# Fitting a minibinder to a DUF1579 domain-containing protein

How can a small helical binder cover a surface that is both greasy and charged? This site on the target, a DUF1579 domain-containing protein, mixes aromatic rings and methionines with arginines, so a partner must bury nonpolar surface while accommodating positive charge. All structures and outcomes here come from computation, not from experiment.

Target sequence: MKTKSLTLLALFLCMNLSFAQSFETDTESKTEVSKLHFMAGKWKGEGWMYTPDRQKMTFKQTENIQFKLDSTTLLIEGLGMNEGKIVHNAMAIVSYDKEQNLYSFRSYLQNGRKGEFKGELIDGKFYWYPNDNMRYIIALNDQGQWYETGEYKRENDWFQFFEMTLNKVD

Starting binder: SDEAAEALEDLLKNDKEFSAALLQASMEDPDGELWLLQFDYIANAGDEEKDRELLREMVKVIKKRAKSNPMARRLYDKIMS

Computed backbone of the complex, before any changes:
Amino acid sequence: MKTKSLTLLALFLCMNLSFAQSFETDTESKTEVSKLHFMAGKWKGEGWMYTPDRQKMTFKQTENIQFKLDSTTLLIEGLGMNEGKIVHNAMAIVSYDKEQNLYSFRSYLQNGRKGEFKGELIDGKFYWYPNDNMRYIIALNDQGQWYETGEYKRENDWFQFFEMTLNKVD
Amino acid sequence: SDEAAEALEDLLKNDKEFSAALLQASMEDPDGELWLLQFDYIANAGDEEKDRELLREMVKVIKKRAKSNPMARRLYDKIMS
């Protein structure tokens, strides 16, 4: 009676411990994704980008950024408009790739295009790379605004083709 | 061809609807090839030989996409008209 009861209790406790561990938060991912806390919130502002005629097109932008899955992922929802028409509509998920020690930036567009890109946090700025020749850089400026640039790699320097400044609106 | 590249250049300078449609087609390009050529073109303003080279490459990509993308088909037809 006593020996069988203790054995059954030990088995039950072991099973519960294994179950609890299978639901535990990935603490490394939480640590690394939580470093992007400066991006979280709702943002609104304006930007510009070059168009094929070598002129600047202005746009109005909103960003809605939320931590998900116990801060192991960051959900990004961006909407850009020019003259009442959507010129950018994207959702992205940022997670952490422990094998590469890099952020994963997974992007989804309304036209069905999707991709996975690398991201890095360098000196308080979040970099993400659509390809080998392009980077976007997100930081807070001295006024606490979301400041973002898009840059294209030339032979010896970077050419800025995009700029955006957003204010937090909660 | 040089004729097609000149046509594309004229359209970019003088036809705002064409320029907007080209941007849209570039955003829809599955490989991003047209988008990169456009950014090379934007970034290298003032180099006429480079401009002609990039315009020729853009025409080639637009022609390739025209086989399956109706917007690219319309853009290509306008370049060649």
């Amino acid at each position: 009676m006593k020996t069988k009861s203790l054995t059954l209790l030990a088995l039950f406790l072991c099973m519960n411990l294994s179950f609890a561990q299978s639901f535990e938060t990935d603490t490394e991912s939480k640590t690394e994704v939580s470093k992007l806390h400066f991006m979280a919130g709702k943002w609104k502002g304006e930007g510009w980008m070059y168009t094929p005629d070598r002129q600047k097109m202005t746009f109005k932008q909103t960003e809605n950024i939320q931590f998900k899955l116990d801060s192991t992922t960051l959900l990004i929802e961006g909407l850009g408009m020019n003259e009442g028409k959507i010129v950018h509509n994207a959702m992205a998920i940022v997670s952490y790739d422990k094998e590469q020690n890099l952020y994963s930036f997974r992007s989804y567009l309304q036209n069905g295009r999707k991709g996975e890109f690398k991201g890095e946090l360098i000196d308080g700025k979040f970099y993400w790379y659509p390809n080998d020749n392009m980077r976007y850089i997100i930081a807070l400026n001295d006024q606490g605004q979301w400041y973002e640039t898009g840059e294209y790699k030339r032979e010896n320097d970077w050419f800025q083709f995009f700029e955006m400044t957003l204010n937090k609106v909660d | 061809s040089d004729e097609a590249a000149e046509a594309l250049e004229d359209l970019l300078k003088n036809d705002k609807e064409f320029s907007a449609a080209l941007l849209q087609a570039s955003m829809e390009d599955p490989d991003g090839e047209l988008w990169l050529l456009q950014f090379d073109y934007i970034a290298n303003a003032g180099d006429e030989e480079k401009d002609r080279e990039l315009l020729r490459e853009m025409v080639k990509v637009i022609k390739k996409r025209a086989k399956s993308n109706p917007m690219a088909r319309r853009l290509y037809d306008k370049i060649m008209s």

Each candidate adds mutations to the reference, the best design so far, and is compared with it. Mutations carry forward only when a candidate becomes the reference.

## 1. P30R/Y41F

Binder Pro30 grazes target Arg113, while Tyr41 lies against target Arg54 and shares a backbone hydrogen bond with it. What does P30R/Y41F do?

Prediction: Binding is expected to stay about the same. The binder shifts and its Arg30 finds no lasting partner, but Phe41 keeps both interactions, suggesting that the hydroxyl is dispensable.

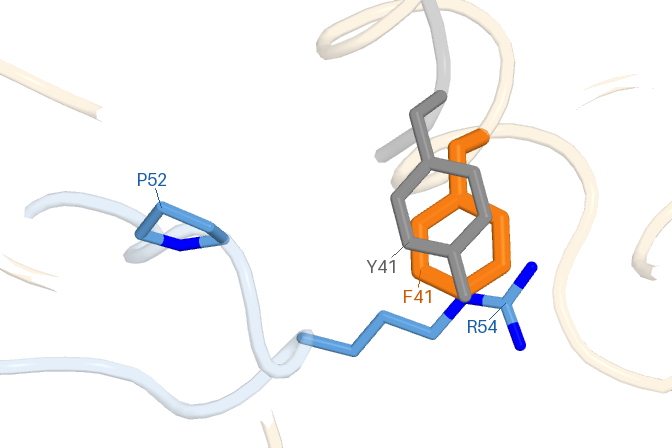
Y41F, with the old side chain gray, the new one orange, and target Pro52 and Arg54 blue. Each close-up shows one of several predicted models, with close polar atoms joined by dashes; only those that persist from model to model count as bonds in the text.

## 2. L12N/Y41D/N44W

Binder Leu12 rests on target Pro52, while Tyr41 and, faintly, Asn44 meet target Arg54. How does L12N/Y41D/N44W fare?

Prediction: This trio is predicted to weaken binding. No reliable bound structure emerges, so contacts cannot single out a cause.

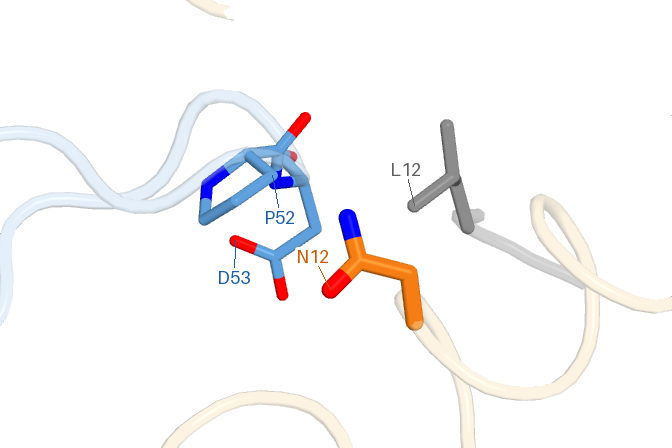
L12N beside target Pro52 and Asp53.

## 3. L36A/N44D

In binder helix 3, Leu36 skims target Asn131 and Tyr152, and Asn44 skims target Arg54. What follows from L36A/N44D?

Prediction: The pair is predicted to strengthen binding and becomes the reference. Asp44 forms a salt bridge with Arg54, while Ala36 only brushes Tyr152. Charge pairing is a plausible cause, though neither mutation is tested alone.

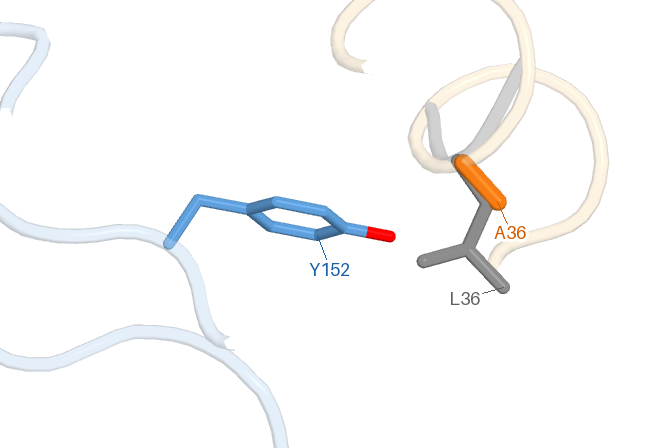
L36A near target Tyr152, with the old binder laid onto the new pose.

## 4. L12M/E28D/Q38F

Binder Leu12 and Gln38 touch target Pro52, and Glu28 pairs with target Arg113. Does L12M/E28D/Q38F matter?

Prediction: Computed binding hardly moves. Met12 and Phe38 still cover the proline and Asp28 keeps the salt bridge, so the replacements appear to do the same jobs.

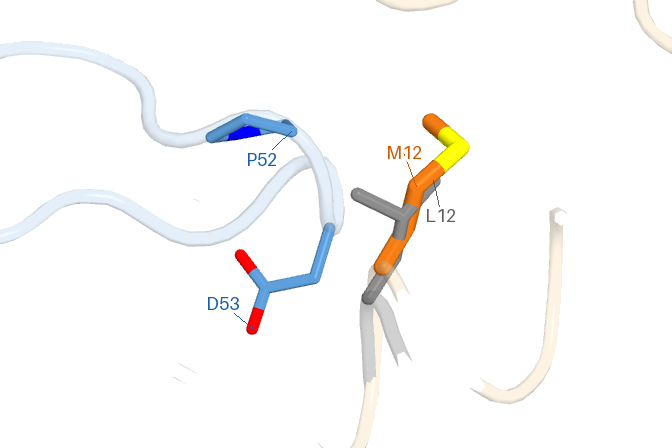
L12M beside target Pro52 and Asp53.

## 5. F39A/I42Q

From binder helix 3, Phe39 meets target Tyr152 and Phe161, and Ile42 meets target Tyr50, Pro52 and Phe159. What about F39A/I42Q?

Prediction: Binding is predicted to weaken. The binder cannot be placed with confidence, perhaps because both mutations withdraw nonpolar surface from the target's rings.

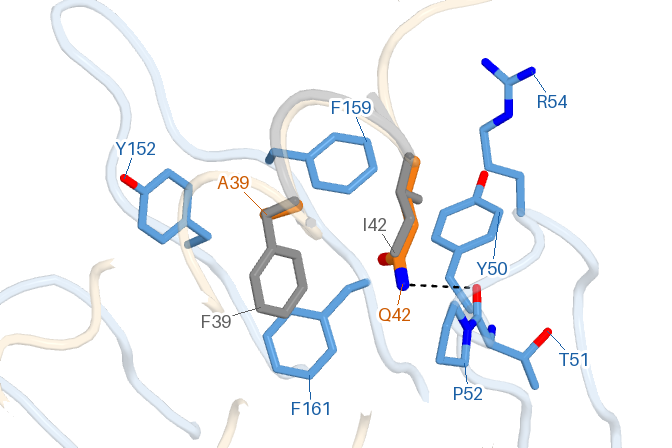
F39A/I42Q among target Tyr50, Pro52, Tyr152, Phe159 and Phe161.

## 6. Y41L

Binder Tyr41 lies along target Arg54. What happens when Y41L makes it aliphatic?

Prediction: The mutation is predicted to weaken binding. Leu41 retains the packing and backbone hydrogen bond, though binder Ile42 leaves target Pro52. Leucine probably complements arginine's flat, charged group less well than a ring does.

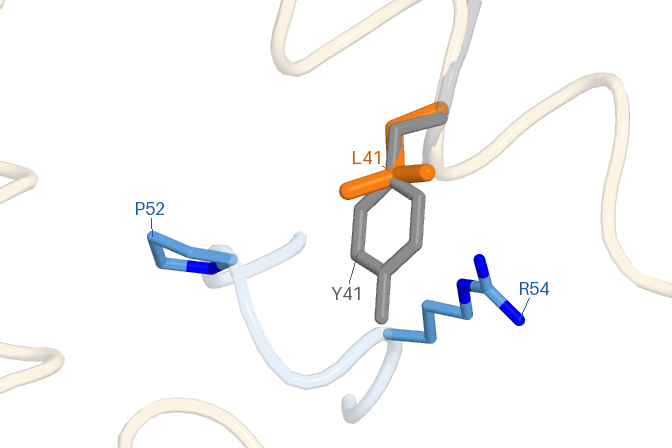
Y41L beside target Pro52 and Arg54.

## 7. F39Q/D51Y

Binder Phe39 contacts target Tyr152 and Phe161, and Asp51 in helix 4 forms a salt bridge with target Arg54. Where does F39Q/D51Y lead?

Prediction: Much weaker binding is predicted, with no dependable pose. Making position 39 polar and removing a charge pair could both contribute.

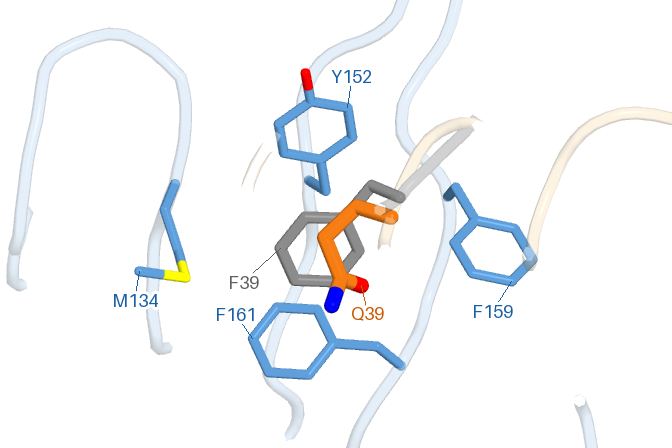
F39Q among target Met134, Tyr152, Phe159 and Phe161.

## 8. Q24T/Y41D

Binder Gln24 brushes target Asn111 and Arg113, and Tyr41 rests on target Arg54. How does Q24T/Y41D compare?

Prediction: Modelled binding is essentially unchanged. Thr24 has no steady contact, Asp41 forms a salt bridge with Arg54, and binder Asp44 gains one with target Arg154. Charge may make up for the lost ring, as leucine cannot.

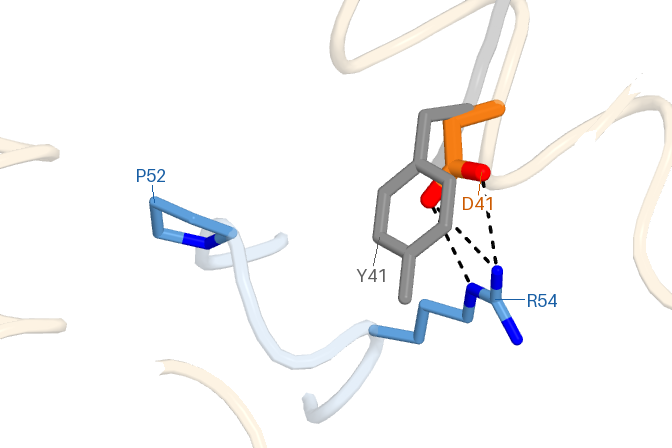
Y41D beside target Pro52 and Arg54.

## 9. E28H/A43G/G46D

Binder Glu28 pairs with target Arg113, Ala43 touches target Arg154 and Phe159, and loop residue Gly46 grazes target Arg54. What comes of E28H/A43G/G46D?

Prediction: Together they are predicted to weaken binding. His28 meets target Leu109 and Arg113 without a salt bridge, Gly43 scarcely reaches its neighbours, and Asp46 has no stable partner. Glycine may also loosen the helix.

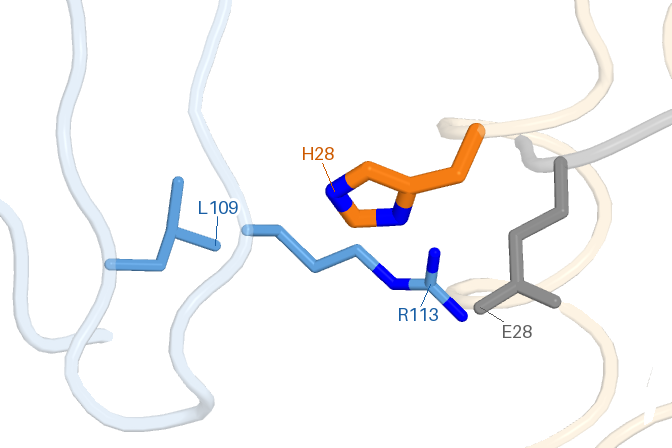
E28H beside target Leu109 and Arg113.

## 10. F39L

Binder Phe39 sits against target Tyr152 and Phe161. What does F39L change?

Prediction: It is predicted to strengthen binding greatly, giving a new reference. Leu39 keeps both partners and adds target Met134, while binder helix 2 gains packing against target Met49, Thr51 and Pro52. The smaller side chain may let the binder settle more snugly.

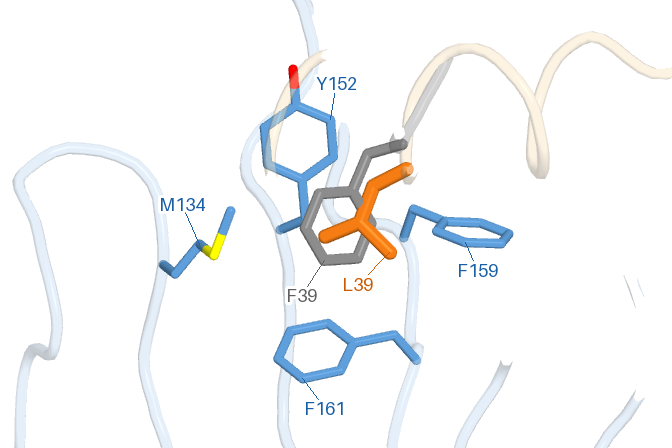
F39L among target Met134, Tyr152, Phe159 and Phe161.

## 11. L12I

Leu12, in binder helix 1, touches target Pro52. Does moving its branch with L12I make a difference?

Prediction: Expected binding stays level. Ile12 reaches target Asp53 as well as Pro52, with no evident benefit.

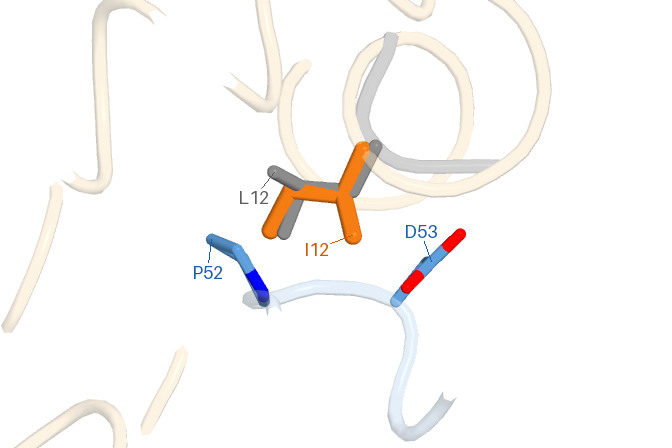
L12I beside target Pro52 and Asp53.

## 12. G32Y/L39I/D40W

Binder Gly32 skims target Asn131 and Met134, and Leu39 contacts target Met134, Tyr152 and Phe161. Binder Asp40 hydrogen-bonds to Tyr152 and pairs with target Arg154. What does G32Y/L39I/D40W do?

Prediction: Binding is predicted to weaken sharply. Tyr32 reaches target Phe117 and Pro130, but Ile39 misses Met134 and Trp40 merely leans on Tyr152. The added bulk apparently cannot replace the lost interactions.

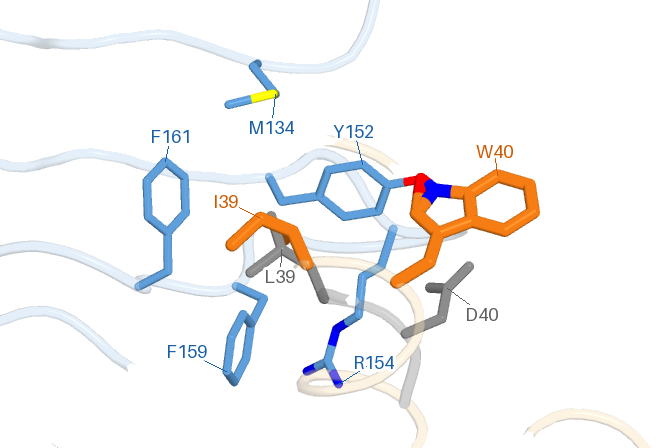
L39I/D40W among target Met134, Tyr152, Arg154 and Phe161.

## 13. L12I/Q38L/D51S

Binder Leu12 and Gln38 contact target Pro52, and Asp51 pairs with target Arg54. How does L12I/Q38L/D51S fare?

Prediction: This candidate is predicted to strengthen binding and becomes the reference. Ile12 touches target Pro52 and Asp53, Leu38 gives the proline a nonpolar neighbour, and Ser51 hydrogen-bonds to Arg54. Since L12I alone is neutral, the gain probably involves the other mutations.

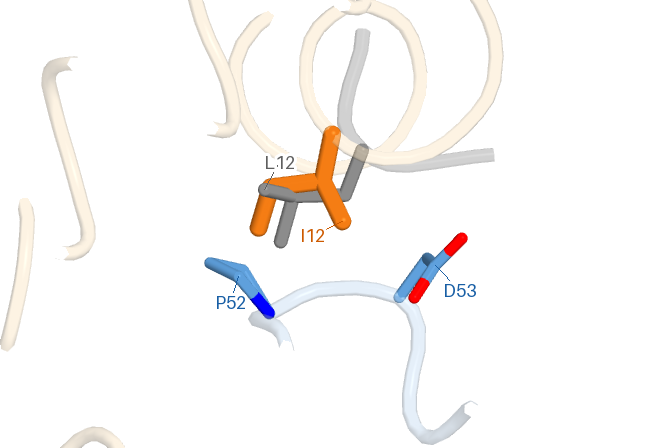
L12I beside target Pro52 and Asp53.

## 14. L22V/L39V

Binder Leu22 rests on target Pro52, and Leu39 on target Met134, Tyr152 and Phe161. What if L22V/L39V shortens both?

Prediction: A large loss of binding is predicted. Val22 keeps its contact, but Val39 now meets target Tyr152, Arg154 and Phe159, and binder Asp40 loses hold of Tyr152. Valine may be too short for position 39, although that mutation is not isolated.

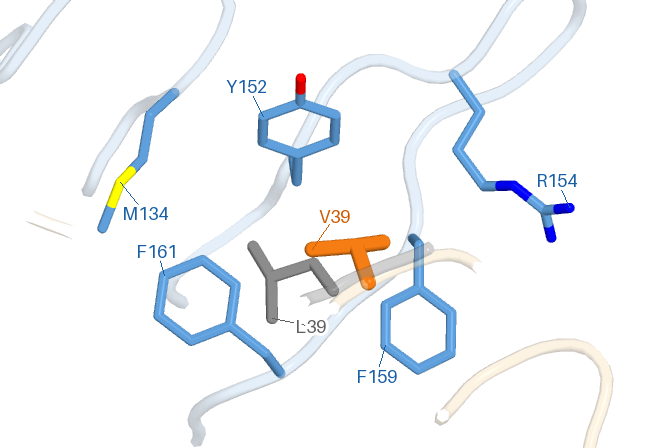
L39V among target Met134, Tyr152, Arg154, Phe159 and Phe161.

## 15. E28Y

Glu28, in binder helix 2, now hydrogen-bonds to target Asn111 and lies against target Arg113. What follows from E28Y?

Prediction: Little change in binding is expected. Tyr28 contacts target Leu109 and Arg113, with a backbone hydrogen bond to the latter, seemingly an even trade.

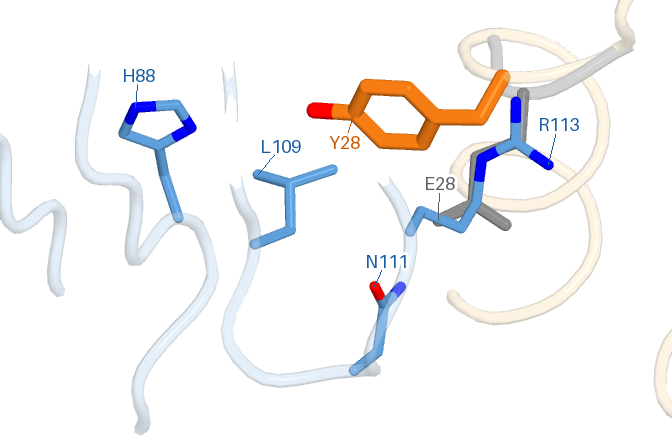
E28Y near target His88, Leu109, Asn111 and Arg113.

## 16. D40A

Binder Asp40 has a hydrogen bond to target Tyr152 and a salt bridge to target Arg154. How does D40A compare?

Prediction: This single mutation is predicted to weaken binding severely. Ala40 still touches Tyr152 but makes neither polar interaction, which points to the carboxylate as an anchor.

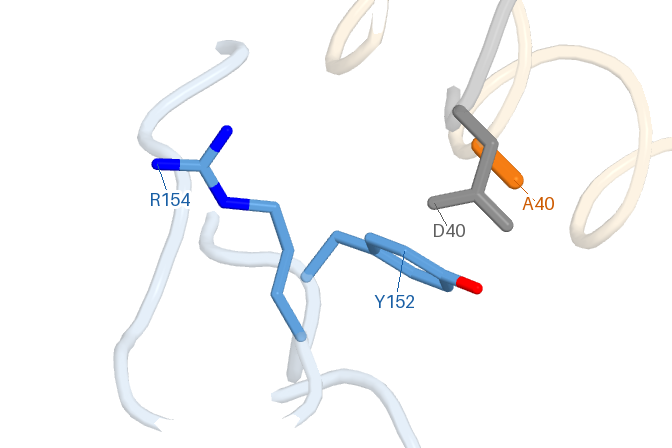
D40A beside target Tyr152 and Arg154.

## 17. E28Q/L39F

Binder Glu28 meets target Asn111 and Arg113, and Leu39 meets target Met134, Tyr152 and Phe161. Where does E28Q/L39F lead?

Prediction: Modelled binding weakens greatly. Gln28 keeps only Arg113, and Phe39 exchanges Met134 for target Phe159. Given candidate 10, the returning ring is the likelier cause.

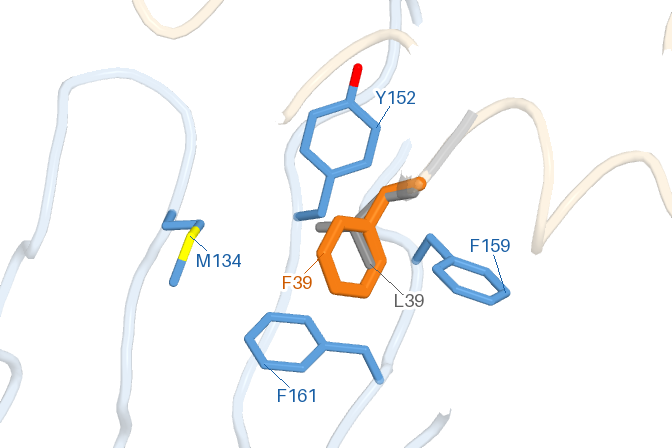
L39F among target Met134, Tyr152, Phe159 and Phe161.

## 18. W35A/I42D/A45D

Binder Trp35 covers target Pro130, Met134, Tyr136 and Phe161. Binder Ile42 touches target Tyr50, Arg54 and Phe159, and Ala45 also touches Arg54. What comes of W35A/I42D/A45D?

Prediction: The combination is predicted to weaken binding drastically, leaving no trustworthy pose. Removing a broad ring and putting charge into a largely nonpolar contact are both plausible causes.

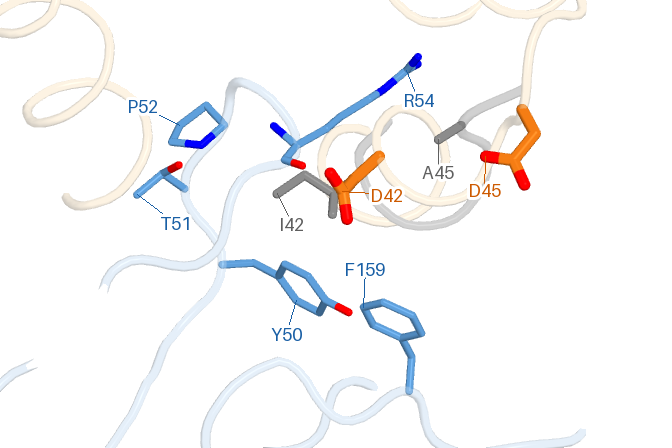
I42D/A45D near target Tyr50, Pro52, Arg54 and Phe159.

## What this target wants

The best design is candidate 13, which carries L12I/L36A/Q38L/F39L/N44D/D51S and is predicted to bind far more strongly than the start.

Final binder: SDEAAEALEDLIKNDKEFSAALLQASMEDPDGELWALLLDYIADAGDEEKSRELLREMVKVIKKRAKSNPMARRLYDKIMS

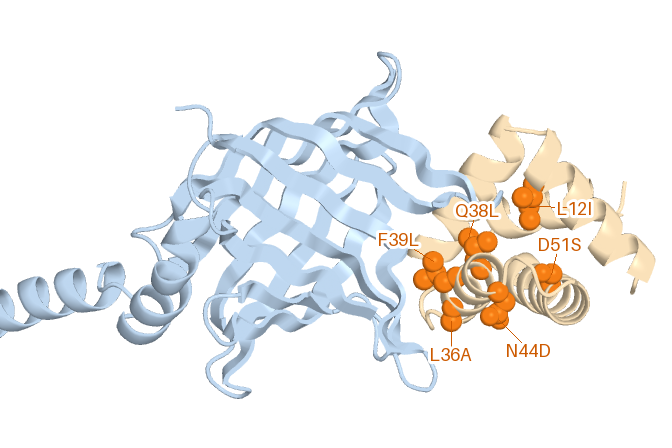
The final complex, with the target pale blue, the binder pale orange, and side chains that differ from the start as orange spheres.

The predictions favor an interface built on binder helix 3. The clearest preferences are leucine at 39, against target Met134, Tyr152 and Phe161, and aspartate at 40, engaging target Tyr152 and Arg154. Binder Trp35 and Ile42 supply the surrounding nonpolar packing, though they are mutated only in combinations.

Around this core, the favored design sets aliphatic residues at 12, 22, 23 and 38 against target Pro52. It also has an acid at 44, which pairs first with target Arg54 and finally with target Arg154. Binder position 41 accepts a ring or an acid, serine serves at 51, and positions 12 and 28 tolerate several side chains.

The predictions argue against removing the binder's acid at 40, or placing leucine at 41 or phenylalanine at 39. Less directly, they disfavor small, polar or β-branched residues at 39, polar ones at 42, and stripping the ring from 35.